The surface in front of us is a mostly helical patch on an archaeal zinc ribbon domain-containing protein, where oily side chains lie beside acidic ones. Our binder, a nanobody, covers it with its CDR2 and CDR3 loops. Every structure and effect I describe is computed by a predictive model, and none is measured.

Here is the target: MRVIQVKCPQCNSPIQQKQKDNIFFCPQCNTVHVRNGGIEKLDVEIGDYATSAPGERIYAPFWRIYATFVVRSKSVEGGSIFRLTQWIKGGSDSGNMFIYIPASELDPASFRRMATSLTMNPPKYPTRLNFGNVPRLPAVVSKKEAAELADFVIVTIEGEQPGVLQRLDYSLTVNDAKLVYLPFVKTAQGLAPAL

And here is the starting binder: QVQLVESVGGLVQPGDSLRLSCAASGPTSKIKSMAWFRQVPGKEREFVSHILLSFLADYADSVEGRFTISRDSAKRTVYLQMNTLAPEDTAAYYCAATRRFILKIEDESNYASWGQGTLVTVSS

Predicted structure:
Amino acid sequence: MRVIQVKCPQCNSPIQQKQKDNIFFCPQCNTVHVRNGGIEKLDVEIGDYATSAPGERIYAPFWRIYATFVVRSKSVEGGSIFRLTQWIKGGSDSGNMFIYIPASELDPASFRRMATSLTMNPPKYPTRLNFGNVPRLPAVVSKKEAAELADFVIVTIEGEQPGVLQRLDYSLTVNDAKLVYLPFVKTAQGLAPAL
Amino acid sequence: QVQLVESVGGLVQPGDSLRLSCAASGPTSKIKSMAWFRQVPGKEREFVSHILLSFLADYADSVEGRFTISRDSAKRTVYLQMNTLAPEDTAAYYCAATRRFILKIEDESNYASWGQGTLVTVSS
Repeated sequence: MRVIQVKCPQCNSPIQQKQKDNIFFCPQCNTVHVRNGGIEKLDVEIGDYATSAPGERIYAPFWRIYATFVVRSKSVEGGSIFRLTQWIKGGSDSGNMFIYIPASELDPASFRRMATSLTMNPPKYPTRLNFGNVPRLPAVVSKKEAAELADFVIVTIEGEQPGVLQRLDYSLTVNDAKLVYLPFVKTAQGLAPAL
Repeated sequence: QVQLVESVGGLVQPGDSLRLSCAASGPTSKIKSMAWFRQVPGKEREFVSHILLSFLADYADSVEGRFTISRDSAKRTVYLQMNTLAPEDTAAYYCAATRRFILKIEDESNYASWGQGTLVTVSS
């Protein structure tokens, strides 16, 4: 296992970090930092575990994108675009939404499933101040990359609905992006949410 | 108008490795996906690999575990690292790109830009 030692920019304490992880946590002052051309403090949200979730606990990182979605015109064979507008704000052609982008290393099929599932059914969970003794998956997707992937998630949701999307003219404005760690467990079949 | 230029391929022996590159020029900042296809003479062109932006990689079953696609965003270049080459990998390899997000990555018609192809020969 290769581990990099860095200094906490707030308290100068040494921190050990996995090589691929863009995020490191200072256990001395409980601050989270990101490598992005330099080292900067990052405000993250940490979800709490359900008391009845069996299995080995592990946190999975996501970029939660807050965005404004506006449909300008559409040409759709089937009903897919209609469902998206119903989902956003009761059928309006515009509205605000959260888009969840997995920030860990995943195969493309898992990425699409997880992103669309959490985006279409945003989780509700209590928060906590630190990771405790629970390990976390490395965060390998930057904020900038996550913002670009927000459009890919929209395309995925529309393209996986019944019907054929032939033309969609929309805009998506990213208003904010927050790194959130969601509770997961390891099972014999892989990682599963413990929300 | 995106233009794609593949590196020179080569003649190698079974078990060898070879790395192909494909340099993109023109309005490259709008490229969403890049892909590799290959064609054995007398057969249909087939999907090899695809990468979305810089990190979501897909592979055909026949090359998964042996080939690796990657992208150097600073150089606007996509690479195909081909390990454990076998005679069945002998083909003309083509680089392709699209400026749209696509879901059917194996469908040639989804790619607007194509390289001229480069020959890889794995001798027996």

Numbering runs straight along each chain, with no antibody scheme. The binder's CDR2 reaches the target's P108, F111, V141, E145, L149 and F152, while CDR3 lies along the helix from D151 to G159. Each mutant is built on the best design so far, the current lead, and compared with it. Edits are always in the binder.

We begin with L52E, F55W and L103F. L52 rests on target F152, F55 on V141, E145 and L149, and L103 on T156 and G159. These edits are predicted to disfavor binding strongly, and the model cannot place the mutant reliably. A charge against a phenyl ring may be costly, as may the added bulk.

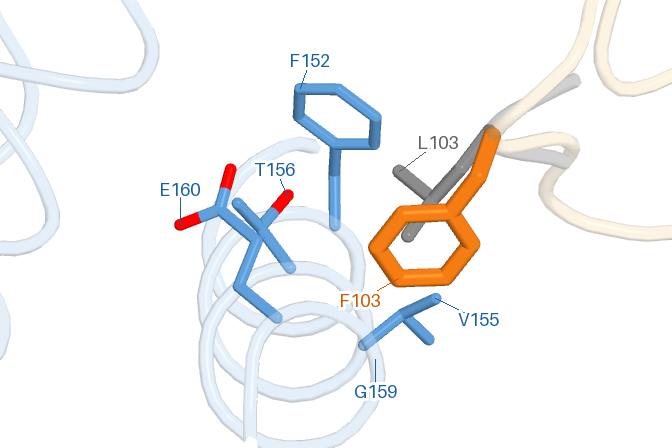
L103F, overlaid on the lead's pose near target T156 and G159, with the old side chain gray, the new one orange and target residues blue. In every panel, a dashed line is a polar contact in that particular model; the text follows the consensus of the predictions, so the two can differ.

Next come F55L, D58N and L103P, where D58 lies against target P108. Following these edits, predicted binding is greatly reduced, with no dependable pose. Proline restricts the backbone and might distort CDR3.

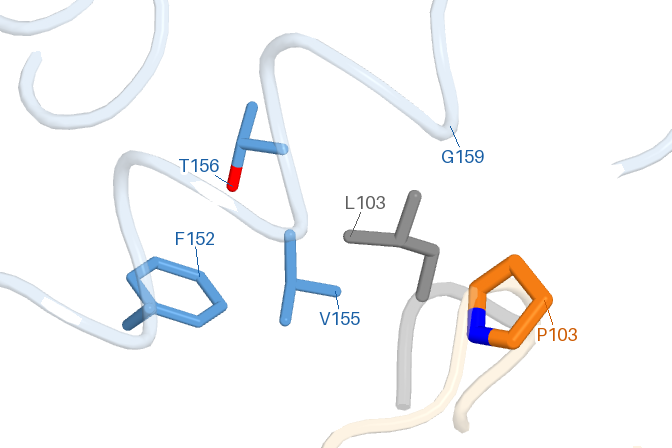
L103P, overlaid on the lead's pose near target V155, T156 and G159.

Now F55L joins I102F and L103D; I102 only grazes target F152. This mutant's predicted affinity sinks far below the lead's, and its placement is uncertain. Aspartate may be poorly solvated where leucine covered the helix.

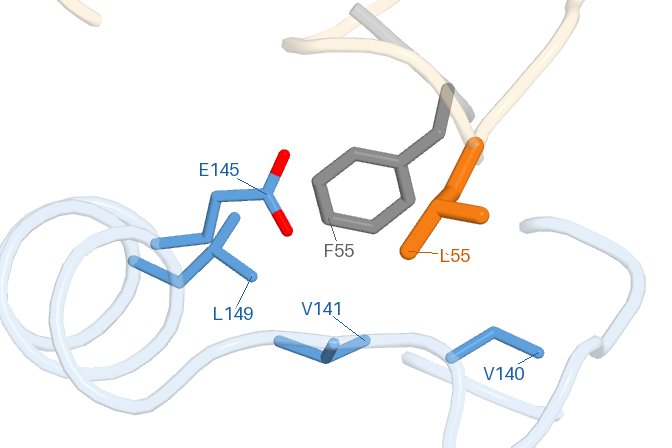
F55L beside target V141, E145 and L149.

Take D58F, F101W and I102P, where F101 sits on target D151 and F152. With these, modelled binding weakens sharply and no clear pose emerges. The proline could bend the loop, but either new ring could also be responsible.

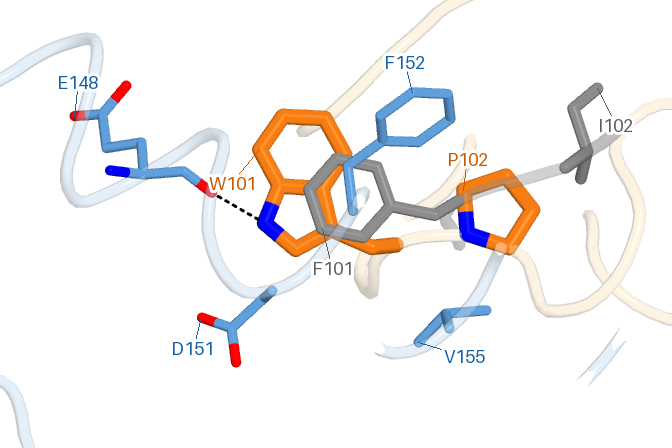
F101W and I102P beside target E148, D151, F152 and V155.

L52V, L53R and L56D change leucines that touch target F152, L149, and the P108 and F111 pair, respectively. The set is expected to disfavor binding heavily, and gives no trustworthy complex. Charges are plausibly poor replacements on such nonpolar partners.

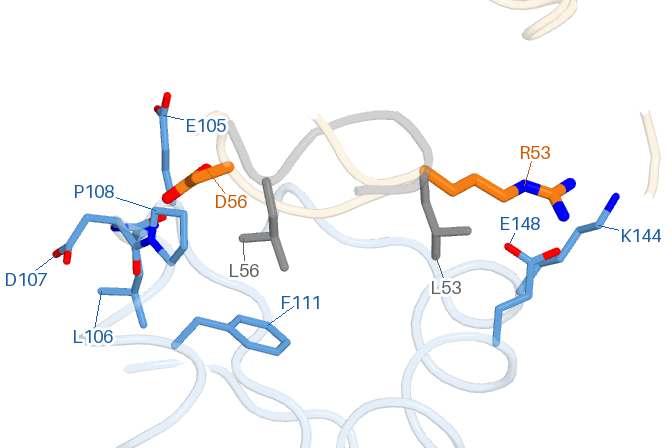
L56D and L53R, overlaid on the lead's pose near target P108, F111 and E148.

L56F, F101L and I102T alter the contact with target P108 and F111 and those around F152. Following them, computed binding falls steeply, leaving the pose unresolved. Leucine and phenylalanine are both oily, so shape may matter as well.

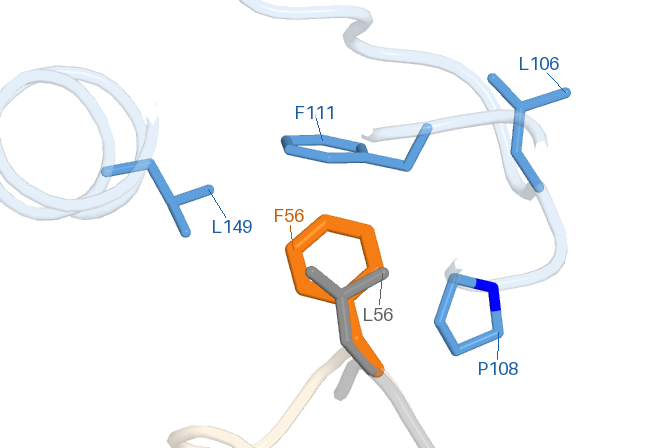
L56F, overlaid on the lead's pose near target L106, P108 and F111.

L52G, D58S and L103F revisit the residues on target F152, on P108, and on T156 and G159. Affinity is predicted to drop far below the lead's, without a settled pose. Glycine removes a side chain from F152, which may leave a gap.

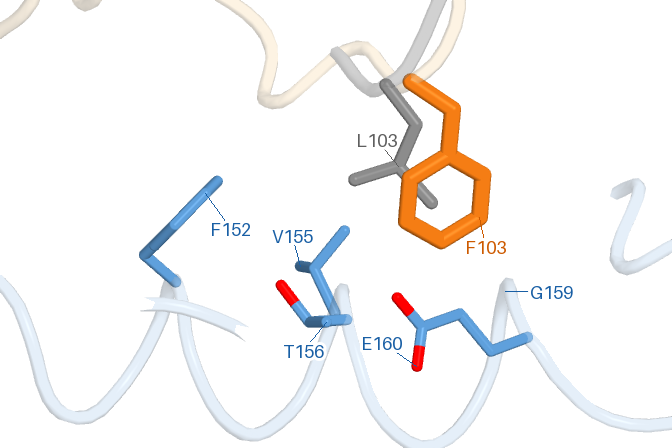
L103F, overlaid on the lead's pose near target F152, T156 and G159.

Consider F55V, replacing the ring on target V141, E145 and L149. With this edit, predicted binding improves, and the mutant becomes the current lead. Valine keeps only V141, and binder L103 leaves target G159, so the contacts do not explain the gain. Perhaps a compact, branched side chain lets CDR2 settle more comfortably.

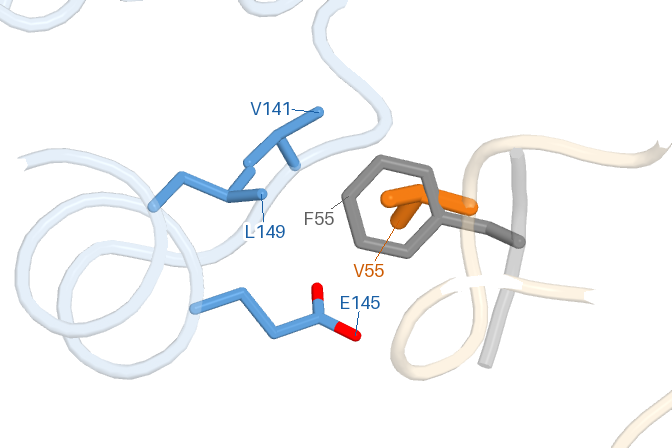
F55V beside target V141, E145 and L149.

On that background comes I105P, at a CDR3 residue with no lasting target contact. It has a roughly neutral predicted influence, and we do not keep it. Proline also stays clear of the target, though binder L103 regains G159. The loop seems to tolerate it here.

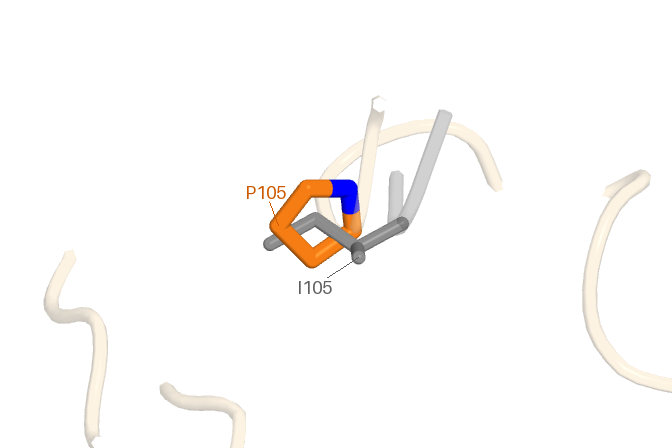
I105P, with no target residue near enough to draw.

D58T, F101Y and L103I change residues on target P108, on D151 and F152, and, in this lead, on V155. Following these edits, modelled binding is much reduced. Y101 keeps its packing and hydrogen bonds to the backbone of target E148. But T58 merely brushes P108, binder L56 loses it, and I103 only skims E160 and P162. The lost packing probably outweighs the new bond.

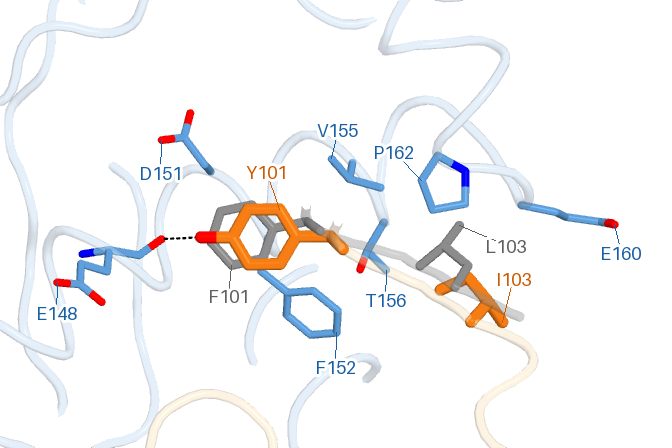
F101Y and L103I beside target E148, F152, V155, E160 and P162.

Now we have S29E, L53G and D58E. S29 has no regular partner, L53 lies across target E145, E148 and L149, and D58 meets P108. Predicted affinity sinks well beneath the lead's, with no reliable pose. Stripping away the side chain at 53 is one plausible cause.

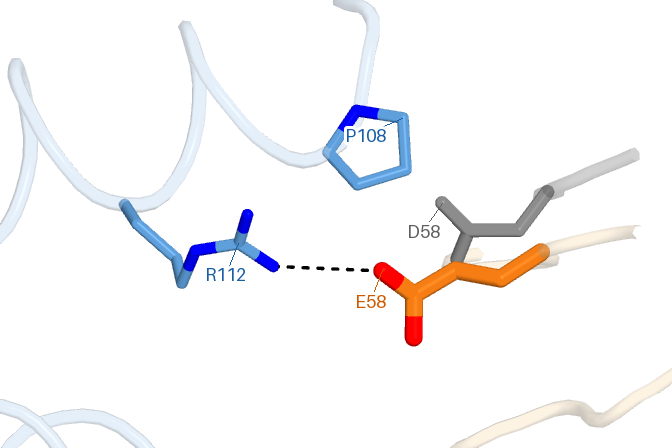
D58E beside target P108 and R112.

In S54R, L56F and D58V, the serine lightly touches target E145, the leucine P108 and F111, and the aspartate P108. With these, computed binding weakens greatly and the placement is unclear. Arginine might pair with E145, but the larger residues may crowd CDR2.

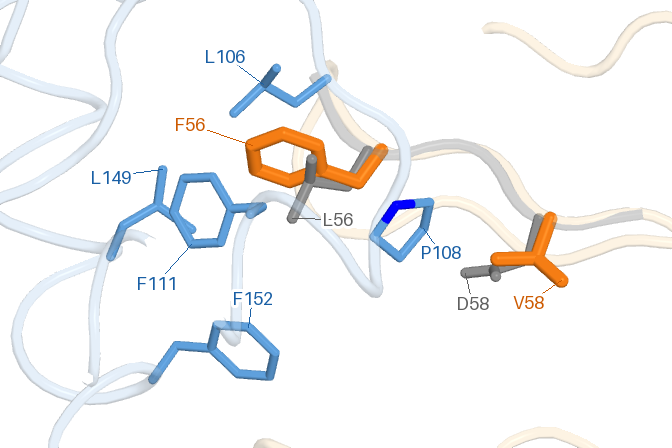
L56F and D58V beside target P108, F111 and F152.

Then there are T28S, F101W and I105P. Only F101 has steady contacts, with target D151 and F152. Together the edits are predicted to favor binding, and all enter the current lead. W101 extends to target E148 and V155, while S28 and P105 stay off the surface and binder L56 loses P108. The broader ring is the likeliest contributor, though it is not isolated. If so, its earlier poor showing reflects its companions or background.

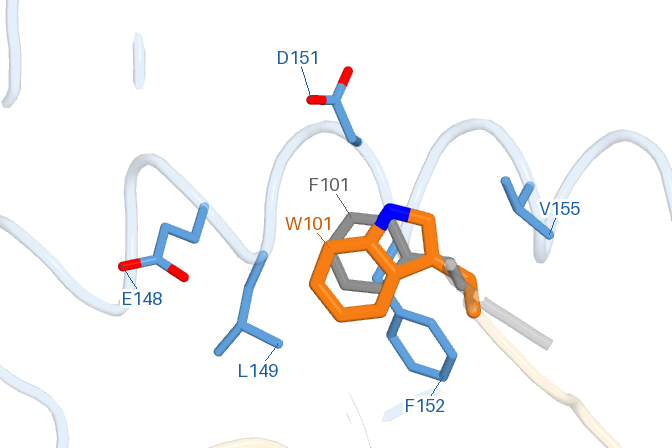
F101W beside target E148, D151, F152 and V155.

L53K, L56W and D58E replace residues on target E148 and L149, on F111, and on P108. Following them, expected binding is sharply reduced, and no convincing pose forms. Lysine could complement E148 but may cover L149 poorly, and tryptophan may not fit at 56.

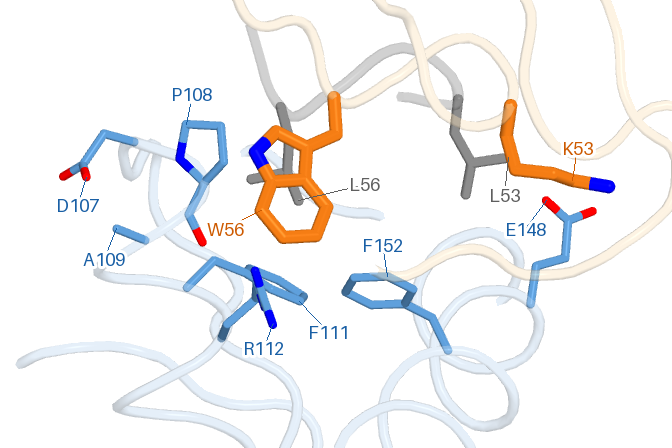
L56W and L53K beside target P108, F111 and E148.

L53V, D58I and L103N alter the contacts with target E148 and L149, with P108, and with F152 and G159. Modelled affinity falls far below the lead's. I58 still meets P108, but V53 keeps only L149, N103 has no steady partner, and binder W101 slips off E148. Both leucines seem to supply useful nonpolar reach.

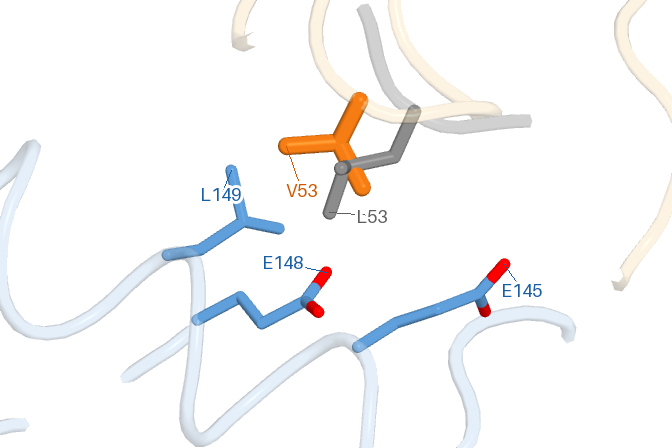
L53V beside target E145, E148 and L149.

Next are L56F, W101F and L103I. L56 touches target F111, W101 spans E148 to V155, and L103 meets F152 and G159. With these edits, predicted binding weakens severely, and the pose is uncertain. All remain hydrophobic, again suggesting that shape matters.

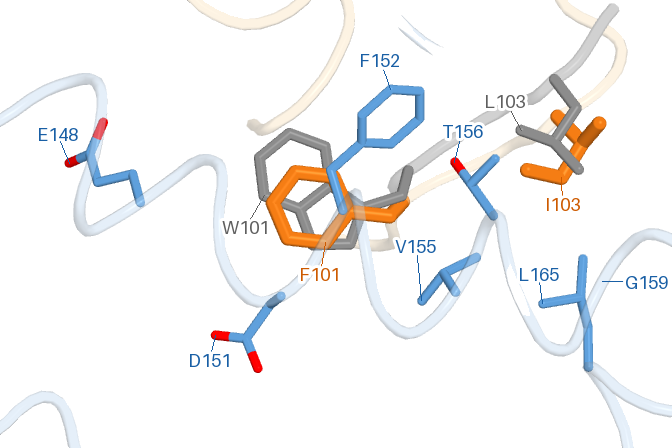
W101F and L103I beside target D151, F152, V155 and G159.

L52I, W101H and L103Y change residues that all touch target F152, with L52 also on L149. They are predicted to disfavor binding strongly, yielding no secure placement. Smaller, more polar histidine and the reshaped neighbors may disrupt the packing around that ring.

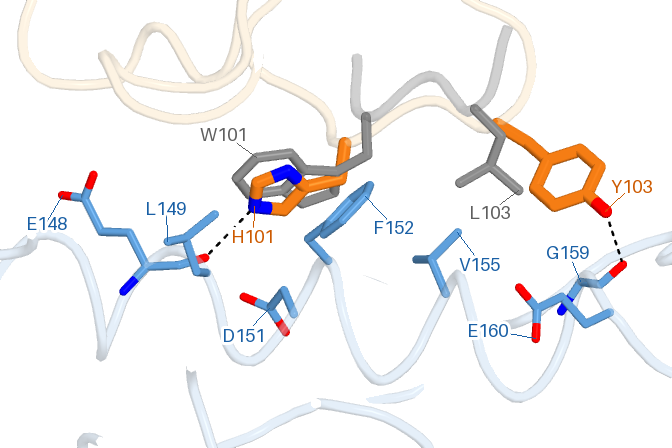
W101H and L103Y beside target E148, F152, V155 and G159.

Now take A57T, D58Y and R100K. A57 grazes target P108, D58 rests on it, and R100 has no stable contact. Following these edits, predicted binding is enhanced, and all are kept. T57 still grazes P108, Y58 lies against it, and K100 stays free. Binder V55 gains target L149 as L52 loses it, and L56 recovers P108. Aromatic rings often stack well on proline, but phenylalanine at 58 appeared in a poor mutant, and no edit here is tested alone.

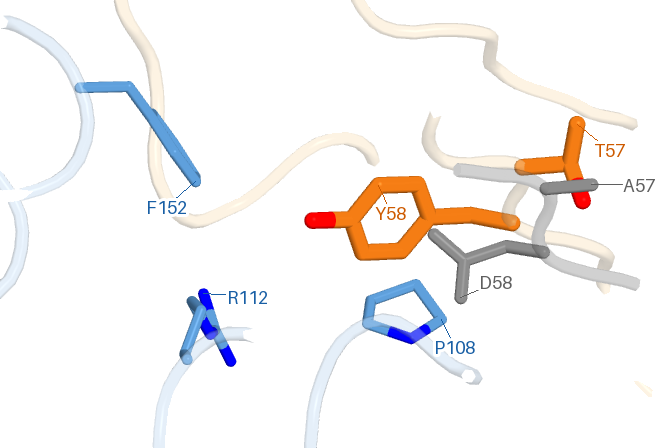
D58Y and A57T beside target P108, R112 and F152.

That mutant is the best overall, predicted to bind far better than the start through a confidently modelled interface. It carries T28S, F55V, A57T, D58Y, R100K, F101W and I105P.

Here is its sequence: QVQLVESVGGLVQPGDSLRLSCAASGPSSKIKSMAWFRQVPGKEREFVSHILLSVLTYYADSVEGRFTISRDSAKRTVYLQMNTLAPEDTAAYYCAATRKWILKPEDESNYASWGQGTLVTVSS

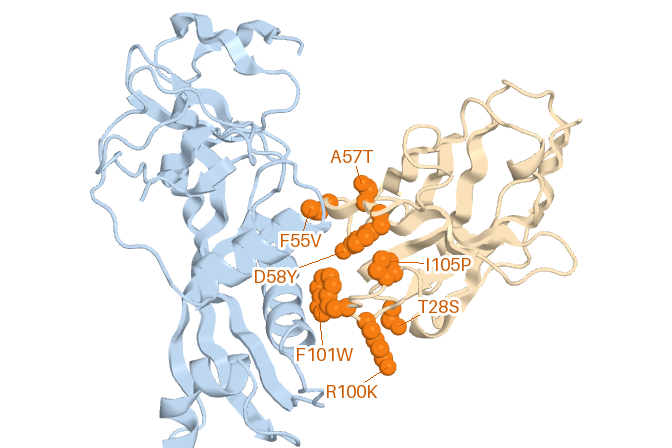
The final complex, with the target pale blue, the binder pale orange and side chains that differ from the start as orange spheres.

So what does this target want? The predictions favor a closely fitted nonpolar surface around its F152, which binder L52, L56, W101 and L103 all touch. They favor leucine at 53 over target E148 and L149, and at 56 over P108 and F111. Leucine also suits 103, where it covers T156 and G159 and makes a backbone hydrogen bond to target R112 in the final model.

At binder position 55 they favor compact valine, finally lying on target E145 and L149, and this is the only gain traced to a single edit. Less certainly, they favor broad aromatics at 101, along the helix from E148 to V155, and at 58, against P108.

What they discourage is replacing the binder's leucines at 52, 53, 56 and 103, whether with charges, glycine, rings or even similar branched residues. Every mutant that does so fares far worse, although each carries several edits, so the cost at any one position remains an inference.